Researcher: This site presents a strand whose backbone needs hydrogen-bond partners, surrounded by greasy side chains that need cover. The target is a BPL/LPL catalytic domain-containing protein from unclassified Verrucomicrobiota, and its partner is a 64-residue minibinder.

The target sequence is MFHELIVIDDPTPRPGPLNMAVDEVLLTTARAAILRFYRWNAPSVSFGYCVRFDEAREIAGNRDVVRRWTGGGIVPHGEDLTYSIMSAENF

The starting binder is LKIEPGEVRVKWPKNDPDNQYVIGEAEVNVNGRRIIRPAKFLKLRVDGITRYLAMVSIPKEELQ

Folding the sequences together gives this model.
């Protein structure tokens, strides 16, 4: 799939909404495939685009919550390493 | 934690205009270990180009 891959390793833990905003900006503006590693500044839960906020909030407890553009269920974050992959057919 | 670039592979279904999500696999190298995970890619058409985004979480326990 990829001829060129740009790797970004972001060492600074960041809030979930910022992490998701960066994914969105890179998805819509990148001109090459990108693999981005990033970290979370607090215990967090991300939930897929179609998951109900009320369900995510209940599962999260005291953790931060954030909706993500991607699908899937509810994913815990904090001491994990998260990465995102952006690509396009013409890359 | 040192992270090395890895190959990314995606298995694409046939075109289906109603399907906004594509299930594939993502492969990255982490600390010399090749990690392959199922990934759910969002499919989005921007300026005539189909673009893809997936997010994967690697639990701390797997980073040893």
């Amino acid at each position: 799939m990829f001829h060129e891959l740009i790797v970004i390793d972001d060492p600074t833990p960041r809030p979930g909404p910022l992490n998701m905003a960066v994914d969105e900006v890179l998805l819509t503006t990148a001109r090459a495939a990108i693999l981005r590693f990033y970290r979370w500044n607090a215990p967090s839960v991300s939930f897929g685009y179609c998951v109900r906020f009320d369900e995510a909030r209940e599962i999260a407890g005291n953790r931060d919550v954030v909706r993500r553009w991607t699908g899937g269920g509810i994913v815990p974050h904090g001491e994990d390493l998260t990465y995102s992959i952006m690509s396009a057919e013409n890359f | 934690l040192k992270i090395e670039p890895g190959e990314v592979r995606v298995k694409w279904p046939k075109n289906d205009p109603d399907n906004q999500y594509v299930i594939g696999e993502a492969e990255v190298n982490v600390n010399g270990r090749r990690i392959i995970r199922p990934a759910k890619f969002l499919k989005l058409r921007v300026d005539g180009i189909t673009r893809y985004l997936a997010m994967v979480s690697i639990p701390k326990e797997e980073l040893q």

Modeller: Every structure and binding outcome here is computed, not measured. The binder's fourth strand pairs with the target's strand from Leu81 to Ser87. Each mutant is made from, and compared with, the incumbent, meaning the best design so far.

Researcher: Does I58T strengthen binding?

Modeller: No, predicted binding gets weaker. Binder Ile58, on the pairing strand, lies against target Tyr83. Threonine keeps the backbone bond to target Leu81 but loses the ring contact, probably because it is smaller and more polar.

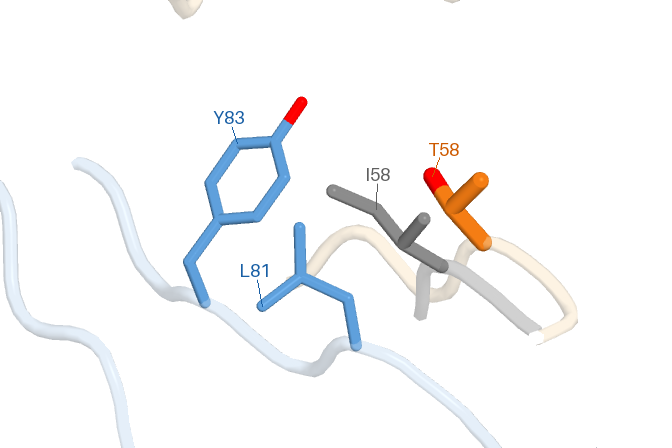
I58T beside target Leu81 and Tyr83, with the old side chain gray, the new one orange and target residues blue. These views use one predicted model apiece and draw its polar contacts as dashes; the discussion ignores those that don't recur across predictions.

Researcher: Is I3L+Y21F likely to strengthen binding?

Modeller: No, it probably weakens it. On the binder's first strand, leucine trades Ile3's contacts with target Phe37 and Leu81 for target Val7. On the second, phenylalanine still meets target Thr70 and Gly71 but, lacking Tyr21's hydroxyl, loses the bond to the target's Trp69 backbone. Either change could be responsible.

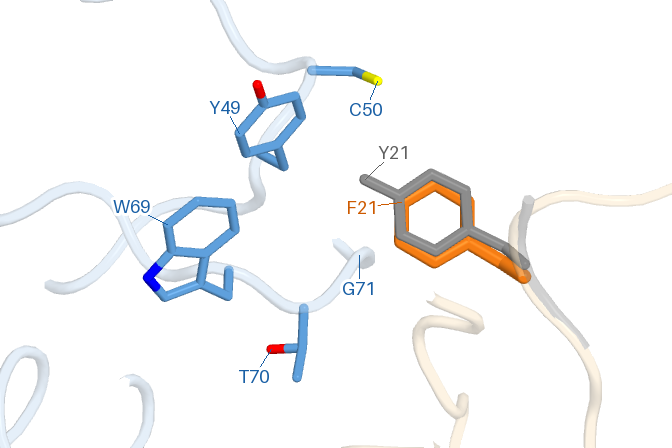
Y21F with target Trp69, Thr70 and Gly71.

Researcher: Does Y21I+F41W make a better or a worse binder?

Modeller: A worse one, by prediction. Binder Ile21 keeps target Gly71 but loses Thr70 and the Trp69 bond. Tryptophan, on the third strand, touches target Ile85 as Phe41 does. The losses point toward position 21, though neither change is isolated.

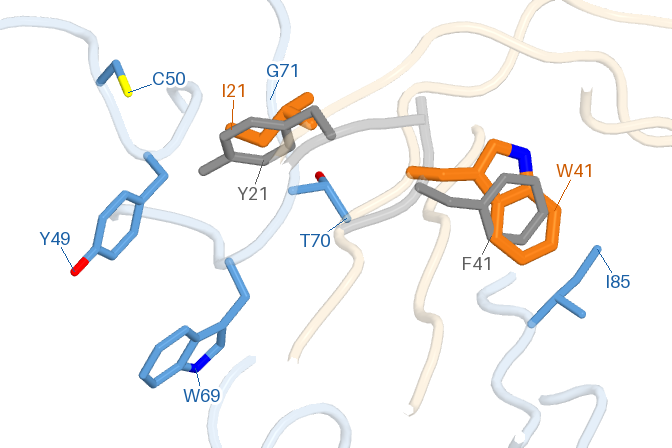
Y21I+F41W with target Trp69, Thr70, Gly71 and Ile85.

Researcher: Does M55I help or hurt?

Modeller: It is predicted to hurt. Binder Met55 reaches from the pairing strand to target Arg68, His77 and Thr82. Isoleucine only grazes its surroundings, and the binder shifts. A long, flexible chain seems to fit here better than a short, branched one.

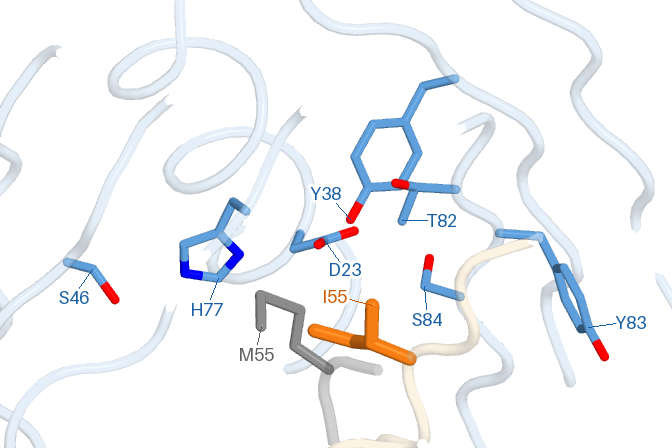
M55I among target Tyr38, His77, Thr82 and Ser84.

Researcher: Does A54V+I58Y strengthen binding?

Modeller: No, modelled binding gets weaker. Both keep their backbone pairing, while binder Val54 adds contact with target Phe91 and binder Tyr58 hydrogen-bonds to target Tyr83. However, the binder moves, and its Ile3, Tyr21 and Phe41 lose contacts. That may outweigh the gains, but the blame cannot be divided.

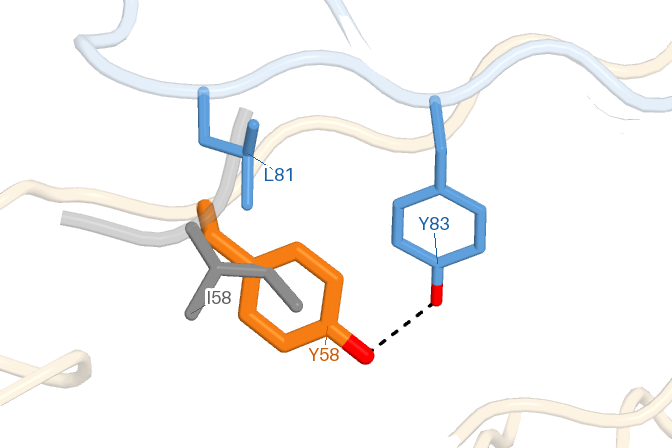
I58Y with target Leu81 and Tyr83, the old binder overlaid on the new pose.

Researcher: Is V56T likely to strengthen binding?

Modeller: No, it probably weakens it. Like binder Val56, threonine pairs with the backbone of target Tyr83 and rests against that residue. The contacts offer no explanation, though a hydroxyl may be costly to bury here.

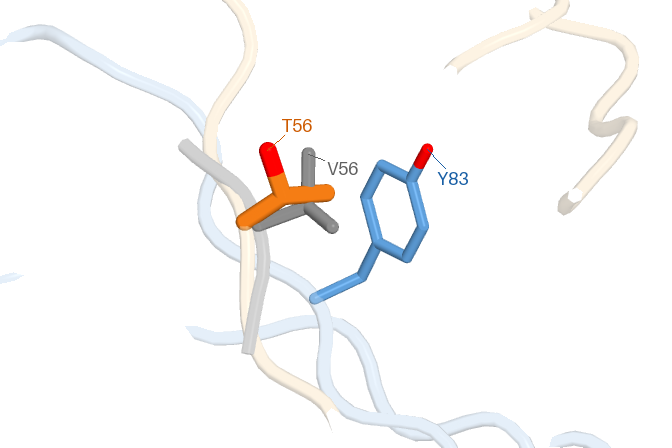
V56T beside target Tyr83.

Researcher: Is the binder better or worse with R51L?

Modeller: Far worse, in the prediction. Binder Arg51, early in the pairing strand, hydrogen-bonds to the backbone of target Leu27 and Ala30 and leans on Leu27 and Thr28. Leucine's side chain cannot make those bonds, but the mutant cannot be placed reliably, so the cause is uncertain.

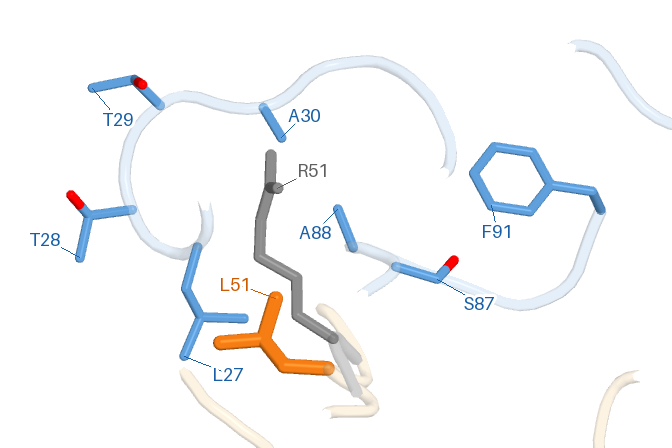
R51L near target Leu27, Thr28 and Ala30.

Researcher: Does R51E help or hurt?

Modeller: It is predicted to hurt badly, again leaving no trustworthy placement. Binder Arg51 sits at the end of a target helix, where backbone oxygens could plausibly repel a negative glutamate.

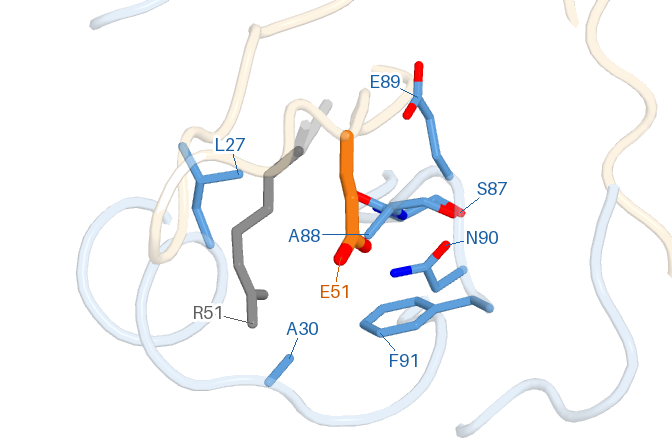
R51E near target Leu27 and Ala30, overlaid on the earlier design's pose.

Researcher: Does V28Y strengthen binding?

Modeller: No, computed binding gets weaker. Binder Val28, on the second strand, touches target Tyr83. Tyrosine keeps that contact and adds a hydrogen bond, while binder Ile3 leaves target Leu81. The larger ring may crowd this patch.

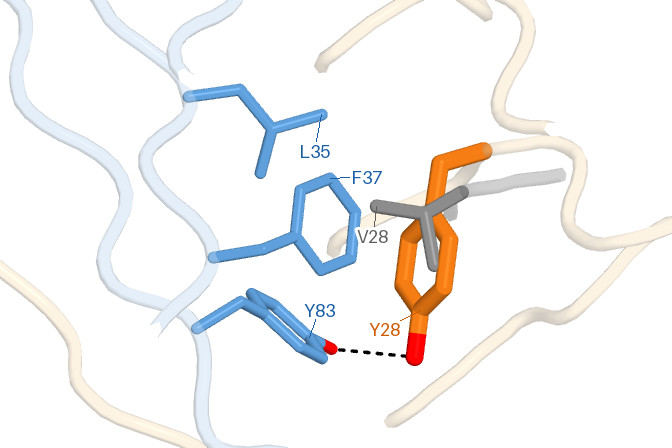
V28Y with target Leu35, Phe37 and Tyr83.

Researcher: Is K60E likely to strengthen binding?

Modeller: No, it is probably neutral, so the incumbent stays. Binder Lys60, in a loop, forms a salt bridge with target Glu79. Glutamate finds target Arg39 instead as the binder shifts. One ion pair apparently substitutes for the other.

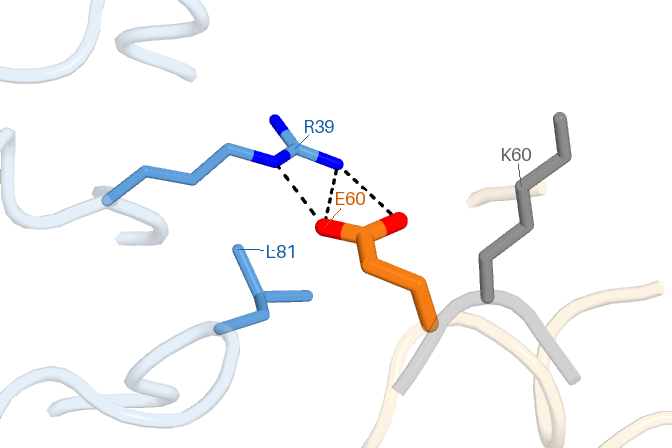
K60E with target Arg39 and Leu81, the old binder overlaid on the new pose.

Researcher: Does L44H give a better or a worse binder?

Modeller: Neither; it is predicted to stay comparable and is not kept. Binder Leu44, on the third strand, only brushes target Leu27. Histidine hydrogen-bonds to target Glu24 and contacts Leu27 and Trp69. The binder shifts and its Ile3, Tyr21 and Val28 lose contacts, perhaps cancelling the gain.

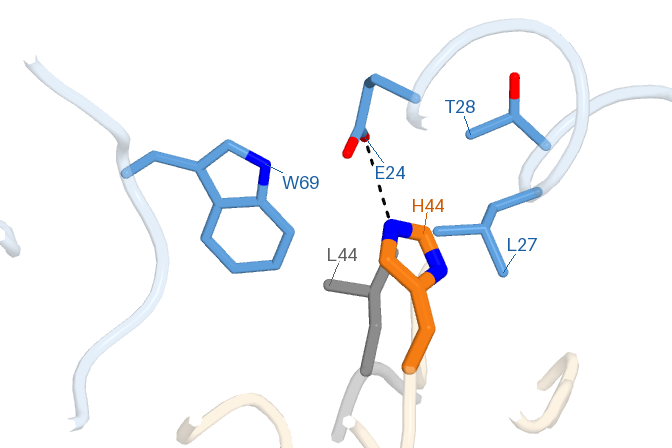
L44H with target Glu24, Leu27 and Trp69, the old binder overlaid on the new pose.

Researcher: Does G6L help or hurt?

Modeller: It hurts, according to the model. Neither residue at this first-strand position steadily touches the target, so contacts cannot explain it. The binder's own fold may prefer glycine's backbone freedom.

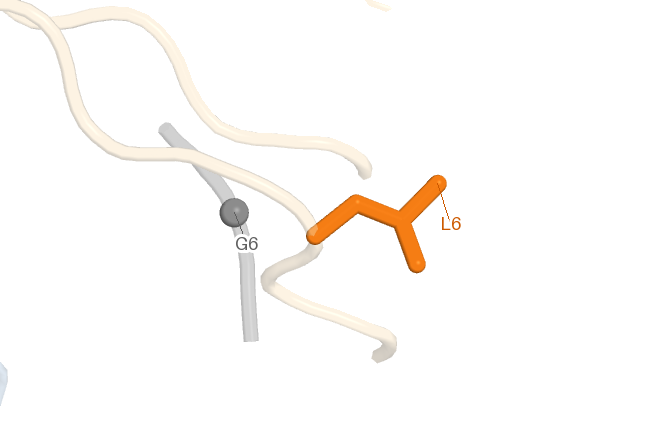
G6L, with no target residue near enough to draw.

Researcher: Does P5I strengthen binding?

Modeller: Yes, it strengthens predicted binding, and this mutant becomes the incumbent. Binder Pro5 has no lasting target contact, whereas isoleucine reaches target Phe37, although binder Leu42 loses target Trp69. Isoleucine probably adds hydrophobic cover, and it also suits a strand better than proline.

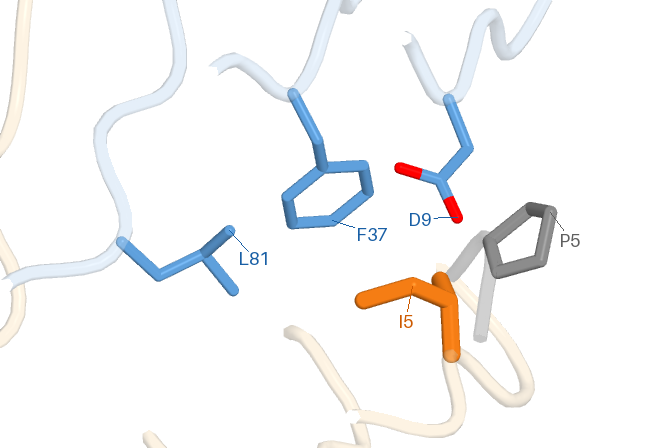
P5I with target Phe37 and Leu81, the old binder overlaid on the new pose.

Researcher: Is K40Y likely to strengthen binding?

Modeller: Yes, likely, and it is carried forward with P5I. In the incumbent, binder Lys40 on the third strand has no settled contact. Tyrosine lies against target Arg68, Gly71, Gly72 and Val75. Glycines leave their backbone exposed, which plausibly suits a flat ring. Contacts along the binder's first strand also rearrange.

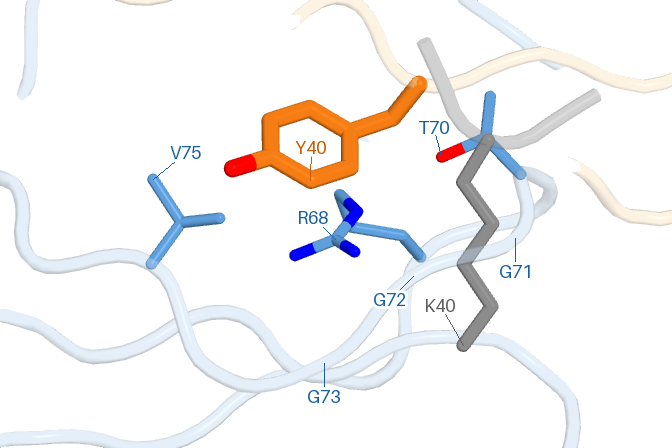
K40Y with target Arg68, Gly71, Gly72 and Val75, the old binder overlaid on the new pose.

Researcher: Is the binder better or worse with N19V+A54M?

Modeller: Better, by prediction, and both changes join the incumbent. Binder position 19, on the second strand, makes no steady target contact either way. Binder Ala54 touches target Phe91, while methionine spans Tyr83, Ile85 and Phe91 and keeps the backbone pairing. That wider cover is a plausible cause, but valine could contribute through the binder's fold.

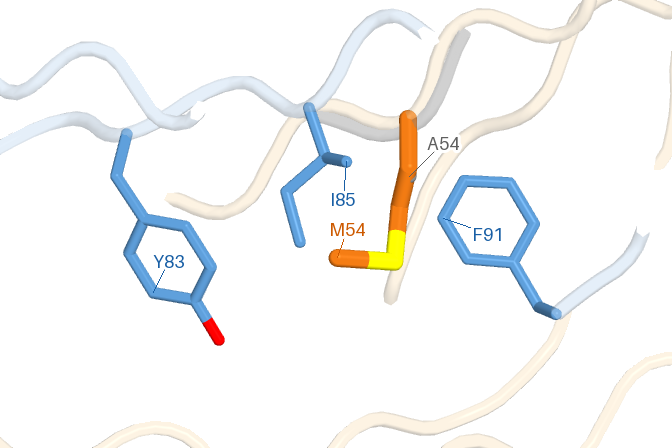
A54M with target Tyr83, Ile85 and Phe91.

Researcher: Does R51T help or hurt?

Modeller: Neither, in the prediction, so arginine stays. Threonine gives up binder Arg51's bonds to target Leu27 and Ala30 and only skims Leu27 and Ser87. Those bonds are therefore dispensable in this incumbent. Perhaps a small polar residue fits where leucine and glutamate do not, or the changes kept since then make the interface more tolerant.

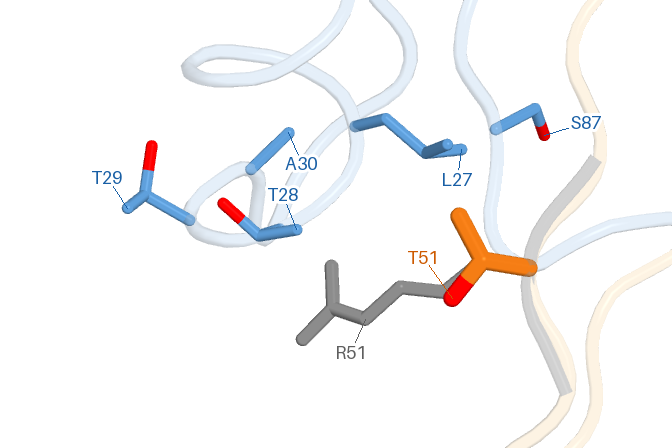
R51T near target Leu27, Ala30 and Ser87.

Researcher: Does T50S+L53V strengthen binding?

Modeller: No, predicted binding gets weaker. On the pairing strand, binder position 50 hardly meets the target with either residue. Valine keeps binder Leu53's contacts with target Leu27, Thr70 and Met86 but loses Asp23. Shorter reach may be the cause, though serine could also matter.

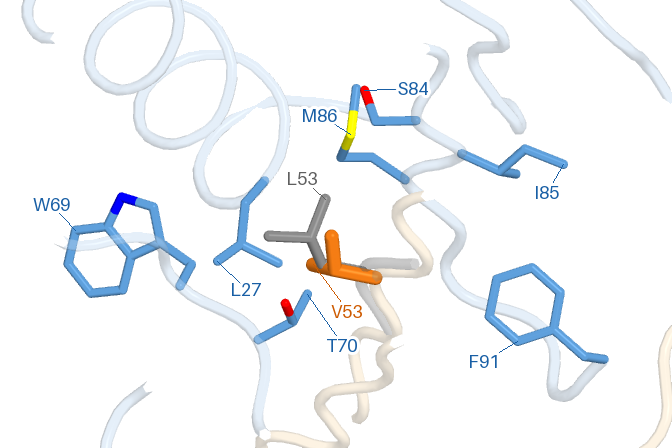
L53V with target Leu27, Thr70 and Met86.

Researcher: Which design is best overall?

Modeller: The one carrying P5I+N19V+K40Y+A54M. It is predicted to bind far better than the start, with a confidently modelled interface.

Its sequence is LKIEIGEVRVKWPKNDPDVQYVIGEAEVNVNGRRIIRPAYFLKLRVDGITRYLMMVSIPKEELQ

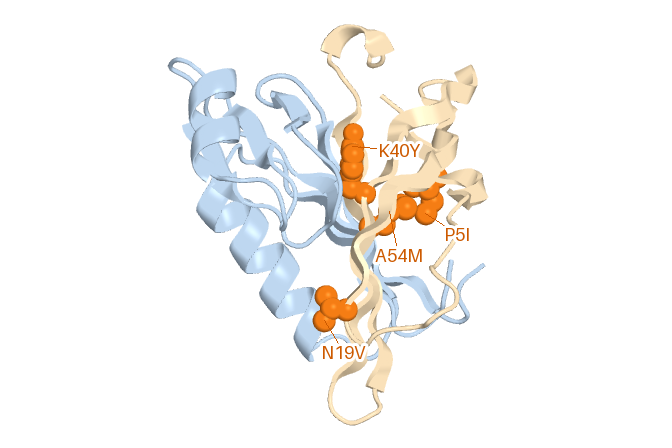
The final complex, with the target pale blue, the binder pale orange and the changed side chains as orange spheres.

Researcher: What does this target want from a binder?

Modeller: The predictions favor a strand paired through binder positions 52, 54, 56 and 58 with target Ser87, Ile85, Tyr83 and Leu81. Along it, they favor hydrophobic side chains: valine at 56 and isoleucine at 58 against target Tyr83, flexible methionine at 55, and probably the reach of leucine at 53 and methionine at 54.

On the flanks, they favor isoleucine at binder position 5, and perhaps 3, over the target's patch around Leu35, Phe37 and Leu81. Tyrosine at binder position 40, and probably 21, suits the target's glycine-rich loop. Binder position 51 accepts arginine or, in the improved design, threonine, and position 60 tolerates either charge.

They disfavor threonine at binder positions 56 and 58, isoleucine at 55, leucine or glutamate at 51, tyrosine at 28 and leucine at 6. An added hydrogen bond brings no predicted gain in the mutants where it comes with lost packing elsewhere.